The binder, an antibody Fv, covered a largely helical face of a TusA family sulfurtransferase. Lysines and arginines lined much of this surface, alongside a hydrophobic patch and a pair of aspartates.

Target sequence: MPVVRAKKEIRGLGNGDILEILATDPGSVKDIPAWANRVGHEFLETVDEDGLFRHYVKKSQKEEA

Starting design: VH: EVQLQQFGAELVKPGASVKISCKASGYTFTDDYMDWVKQSHGKSLEWIGDIFPGNDDTVYNQKFKGKATLTVDKSSSTAYMELRSLTSEDTAIYYCAREGDRGMEHWGQGTSVTVSS VL: DIVMTQSPSSLSVSAGEKVTMSCKSSQSLGSSEFLKGPLAWYQQKPGQPPKLLISGASNRLSGVPDRFTGSGSGTDFTLTISSVQAEDLAVYYCQNLAFKHDTFGAGTKLELK

All structures and binding effects described here were predicted by computation, not measured. Binder residues are marked VH or VL and numbered sequentially along each chain; unmarked residues belong to the target. Each round edited the template, meaning the best design so far.

## Round 1

The edits were VL Gln27Glu, VL Ser31His and VL Pro38Gly. The glutamine had packed against and hydrogen-bonded to Arg38, the serine had grazed Asp31, and the proline had rested on Val3.

Predicted affinity increased greatly, and this design became the template. VL Glu27 formed a salt bridge with Arg38, while VL His31 and VL Gly38 made only light contact. VL Ala98 gained packing on Val3, although VH Asn55 and VH Asp57 each lost a hydrogen bond to Arg11. The new charge pair plausibly helped, but no edit was tested alone.

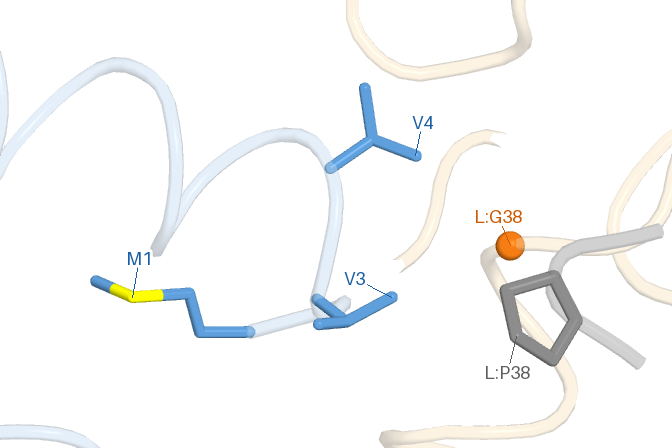
VL Pro38Gly near Met1, Val3 and Val4, with the old side chain gray, the new one orange and target residues blue. These views use one predicted model apiece and draw its polar contacts as dashes; the text follows the consensus of the predictions, so the two can differ.

## Round 2

VH Asp101Lys came with VL Gly38Leu and VL Leu97Tyr. The aspartate had paired with Arg5 and Lys8, the glycine had brushed Val3 and Val4, and the leucine had made a backbone hydrogen bond with Lys7.

The combination was computed to be strongly unfavorable, and no reliable pose emerged. Placing lysine beside two positive residues probably replaced attraction with repulsion.

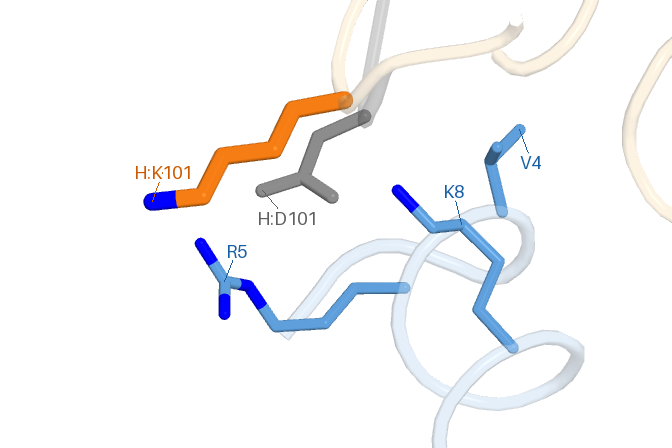
VH Asp101Lys, overlaid on the template's pose, near Arg5 and Lys8.

## Round 3

This round combined VH Asn55Asp, VL Gly37Thr and VL Phe99Gly. The asparagine had skimmed Arg11 and Gly12, and the glycine Val3 and Val4, whereas the phenylalanine had packed against Trp35, Arg38 and Val39.

The variant came out far behind in the prediction. VL Thr37 gained contacts with Pro2 and Val3, but VH Asp55 found no steady partner, and VH Glu99 lost its salt bridge to Lys7. VL Gly99 kept only the backbone hydrogen bond to Lys7, so the missing ring was a likely cost.

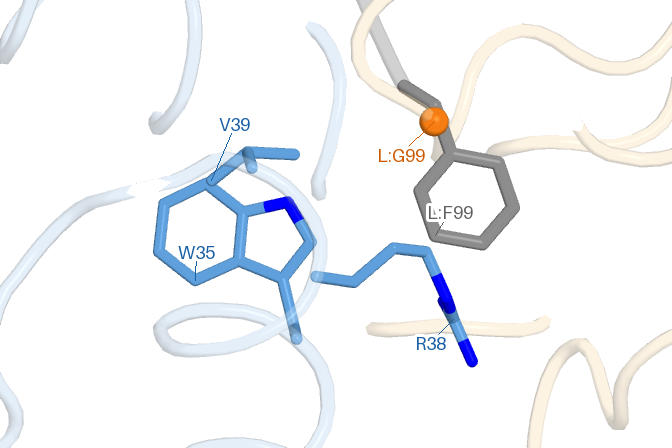
VL Phe99Gly beside Trp35, Arg38 and Val39.

## Round 4

The edits were VL Ser32Pro, VL Lys100Arg and VL Asp102Glu. The serine had touched Gly27 and hydrogen-bonded to Asp31 through both backbone and side chain. The lysine had just reached Glu64, and the aspartate had paired with Lys7.

The predicted effect was strongly negative, with no dependable binding pose. Proline has neither a backbone NH nor a hydroxyl to donate, which may have mattered more than the two charge-preserving swaps.

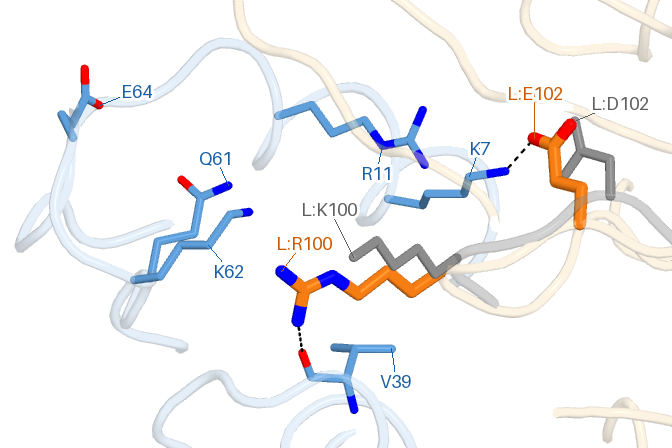
VL Lys100Arg and VL Asp102Glu near Lys7, Arg11 and Glu64.

## Round 5

VH Val59Glu and VH Glu99Lys accompanied VL Leu35Gly. The valine had packed on Arg11, the glutamate had bonded to Lys7 and Lys8, and the leucine had lain against Val3, Asp31 and Trp35.

This design came out ahead in the prediction and became the template. VH Glu59 formed a salt bridge with Lys62, VL Ser32 gained packing on Asp25 and VL Leu97 on Val4, and VH Asp31 made a backbone hydrogen bond with Lys8. Yet VL Gly35 kept little contact, and VH Lys99 sat near the like charges of Lys7 and Arg11. The gains apparently outweighed these costs, though the contacts did not fully explain the result.

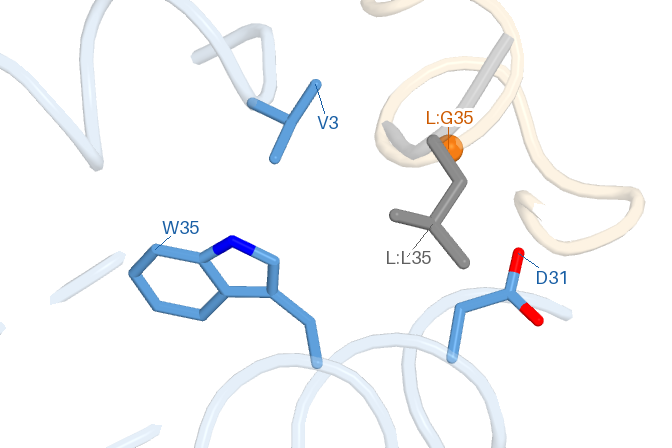
VL Leu35Gly near Val3, Asp31 and Trp35.

## Round 6

Next came VH Tyr33Leu, VL Glu33Lys and VL Asp102Pro. The tyrosine had packed on Lys8 and Arg11 and hydrogen-bonded to the latter. The glutamate had made a backbone hydrogen bond with Asp25 despite their like charges, and the aspartate had paired with Lys7.

Predicted affinity decreased sharply, and the binder had no well-defined placement. Losing the tyrosine's ring and hydroxyl along with a salt bridge may have outweighed any benefit of lysine near Asp25.

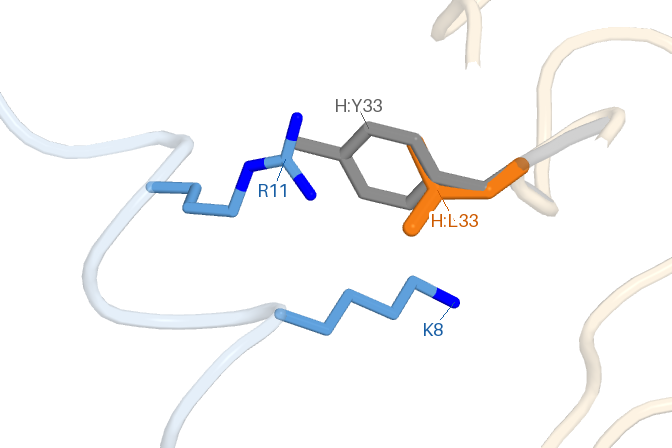
VH Tyr33Leu, overlaid on the template's pose, beside Lys8 and Arg11.

## Round 7

VH Tyr33Leu and VL Glu33Lys returned, now with VH Glu59Val. The tyrosine had contacted Lys8 and Arg11, the VL glutamate Asp25, and the VH glutamate Lys62.

The variant fell far behind in the prediction, again without a trustworthy pose. Keeping VL Asp102 was thus not enough. Suspicion fell on the two shared edits, although this round also removed a salt bridge.

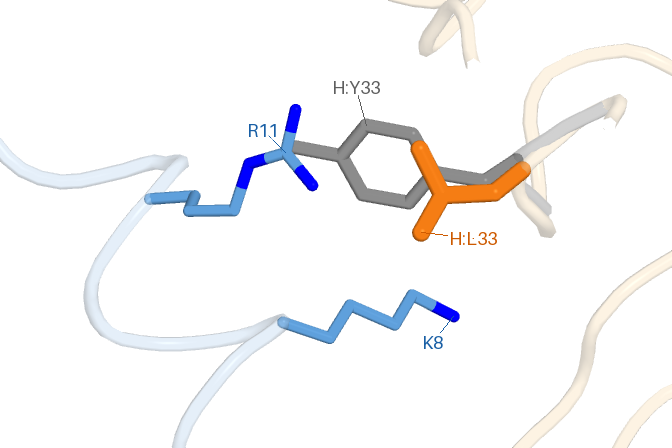
VH Tyr33Leu near Lys8 and Arg11, shown on the template's pose.

## Round 8

The edits were VL Gly35Asn, VL Gly38Ser and VL Phe99Val. Both glycines had lightly touched Val3, and the phenylalanine had covered Trp35, Arg38 and Val39.

The set was computed to be highly unfavorable, leaving the pose uncertain. Valine, like glycine earlier, was probably too small to replace the ring. Replacing two glycines may also have restricted their loop.

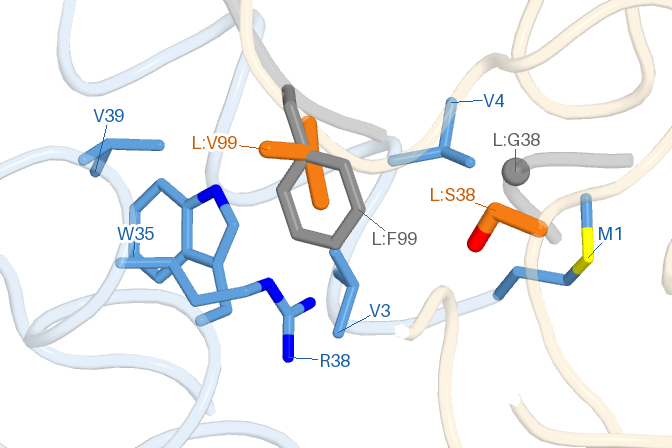
VL Phe99Val and VL Gly38Ser near Val3, Trp35, Arg38 and Val39.

## Round 9

VL Gly30Tyr was joined by VL Ser32Glu and VL Ala98Asp. The glycine had grazed Asp31, the serine had hydrogen-bonded to it, and the alanine had packed on Val3 with a backbone hydrogen bond to Trp35.

Predicted affinity decreased greatly, and no credible pose was found. One new carboxylate would have faced an aspartate and the other a hydrophobic surface, both likely mismatches.

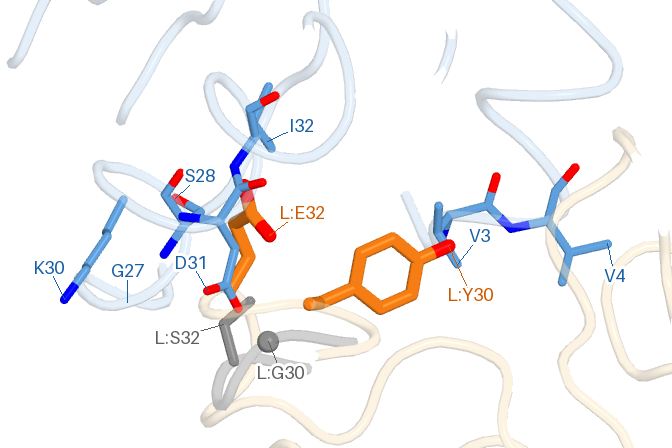
VL Ser32Glu and VL Gly30Tyr, overlaid on the template's pose, near Gly27 and Asp31.

## Round 10

This round made VH Asp31Phe, VH Asp101Gly and VL Ser32Asn. The aspartates had held Lys8 by a backbone hydrogen bond and Arg5 by a salt bridge, respectively. The serine had nestled against Asp25, Gly27 and Asp31.

The predicted effect was heavily negative, and the pose was unresolved. Two acids had left a basic surface, and asparagine may have been too large for the serine's niche.

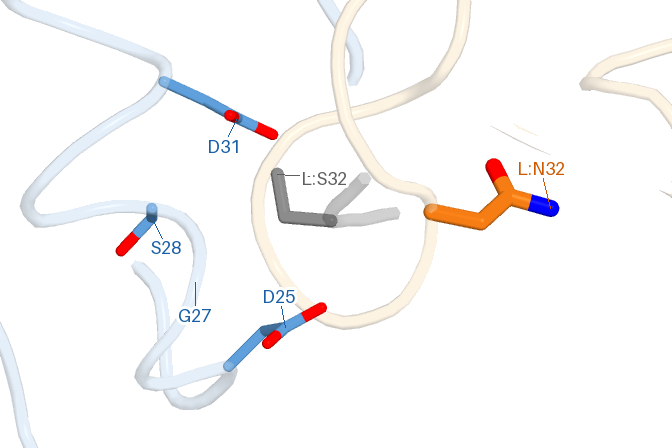
VL Ser32Asn, overlaid on the template's pose, near Asp25, Gly27 and Asp31.

## Round 11

The edits were VH Phe52Trp, VH Asp57Asn and VL Gly30Asp. The phenylalanine had brushed Lys8, the aspartate had paired with Arg11, and the glycine had lain just within reach of Asp31.

In the prediction this design came out far behind, with no settled pose. Neutral asparagine could not keep the salt bridge, and the added aspartate may have repelled Asp31.

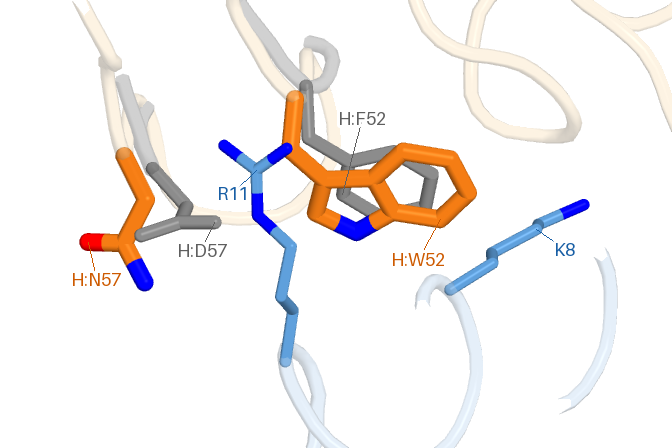
VH Asp57Asn and VH Phe52Trp, overlaid on the template's pose, near Lys8 and Arg11.

## Round 12

VH Glu59Asp came with VL His31Arg and VL Leu97Glu. The glutamate had paired with Lys62, the histidine had made a backbone hydrogen bond with Asp31, and the leucine had contacted Val4 and Lys7.

These edits were computed to be very unfavorable and gave no reliable pose. Glutamate probably suited Val4 poorly, and the shorter aspartate may not have reached Lys62.

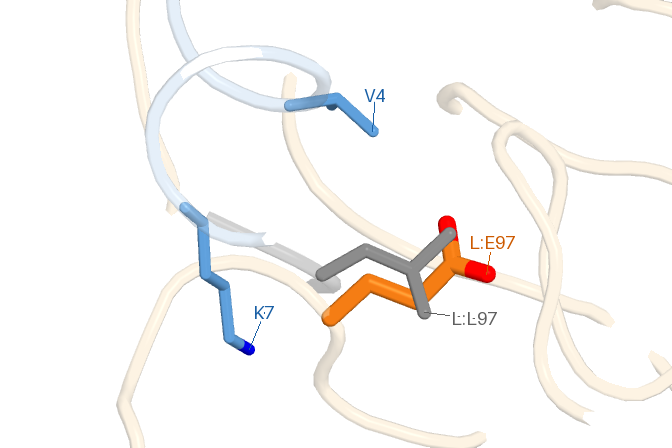
VL Leu97Glu beside Val4 and Lys7.

## Round 13

This round introduced VH Asp101Met, VL Glu27Trp and VL Gly30Lys. The two acids had formed salt bridges with Arg5 and Arg38, respectively, while the glycine had skimmed Asp31.

Predicted affinity decreased steeply, and the binder's position was uncertain. Hydrophobic bulk was likely a poor substitute for charge at the two arginines.

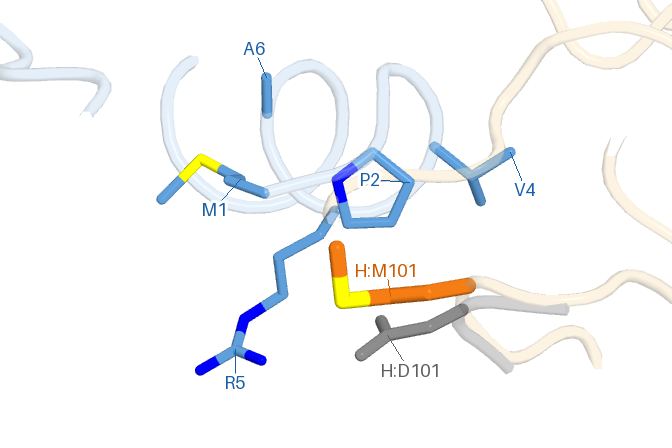
VH Asp101Met, overlaid on the template's pose, near Val4 and Arg5.

## Round 14

The edits were VH Asp57Glu, VH Asp101Leu and VL Phe34Val. The aspartates had paired with Arg11 and Arg5, respectively. The phenylalanine had packed among Pro2, Val3, Ala6, Ile21, Ile32 and Trp35.

The predicted effect was strongly negative, with no convincing pose. Valine probably left that hydrophobic pocket underfilled, and leucine could not pair with Arg5.

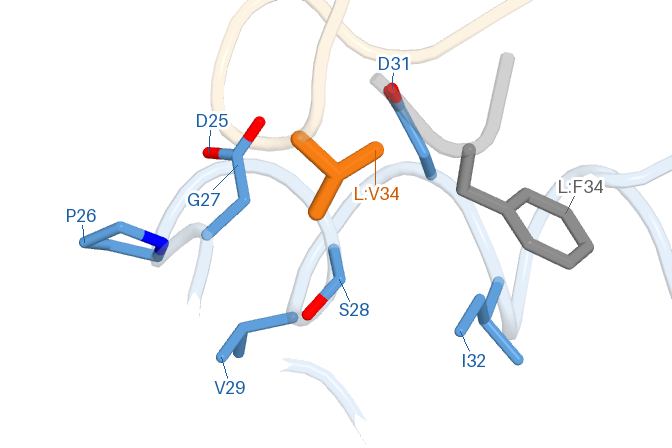
VL Phe34Val, overlaid on the template's pose, near Gly27, Asp31 and Ile32.

## Round 15

VH Phe52Tyr accompanied VL Glu27Ile and VL Gly38Val. The phenylalanine had grazed Lys8, the glutamate had paired with Arg38, and the glycine had brushed Val3 and Val4.

The variant came out far behind in the prediction. VH Tyr52 still only grazed Lys8, and VL Ile27 packed on Arg38 without a salt bridge. VL Val38 gained packing on Val3, but VL Ala98 lost its own, VL Phe34 lost its backbone hydrogen bond to Val3, and VL Ser32 no longer packed on Asp25. Lost charge pairing and a displaced loop may both have contributed.

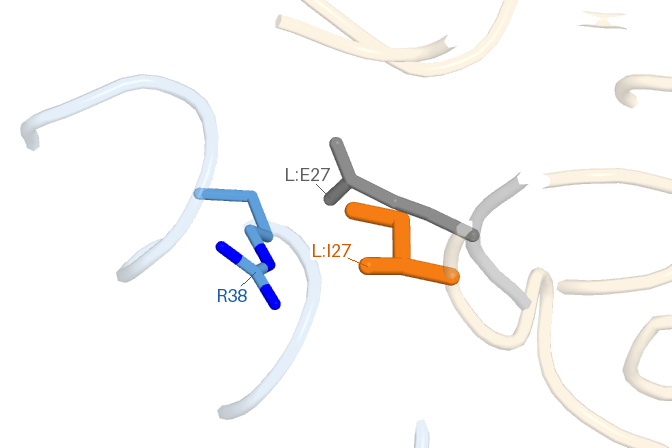
VL Glu27Ile beside Arg38.

## The final design

The round 5 template was the best overall, with a confidently modelled interface and predicted binding far better than the start. It carried VH Val59Glu, VH Glu99Lys, VL Gln27Glu, VL Ser31His, VL Leu35Gly and VL Pro38Gly.

Final sequence: VH: EVQLQQFGAELVKPGASVKISCKASGYTFTDDYMDWVKQSHGKSLEWIGDIFPGNDDTEYNQKFKGKATLTVDKSSSTAYMELRSLTSEDTAIYYCARKGDRGMEHWGQGTSVTVSS VL: DIVMTQSPSSLSVSAGEKVTMSCKSSESLGHSEFGKGGLAWYQQKPGQPPKLLISGASNRLSGVPDRFTGSGSGTDFTLTISSVQAEDLAVYYCQNLAFKHDTFGAGTKLELK

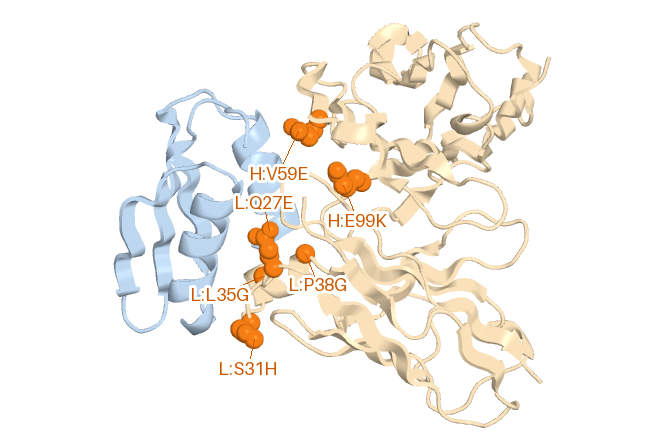
The whole final complex, with the target pale blue, the binder pale orange and side chains that differ from the start as orange spheres.

Because edits always came in groups, preferences at single positions remained inferences. The predictions favored acids facing the target's basic residues: VH Asp32 at Lys8, VH Asp50 and VH Asp57 at Arg11, VH Glu59 at Lys62, VH Asp101 at Arg5, VL Glu27 at Arg38 and VL Asp102 at Lys7. VH Lys99 was an exception, never tested alone.

They also favored aromatic rings, with VL Phe34 in the hydrophobic pocket, VL Phe99 against Trp35, Arg38 and Val39, and VH Tyr33 along Lys8 and Arg11. A small hydrogen-bond donor suited VL position 32, and the best design had glycines at VL positions 35 and 38. The predictions argued against shrinking those rings, removing the paired acids, crowding VL Ser32, or placing carboxylates beside Asp31, Val3 or Val4.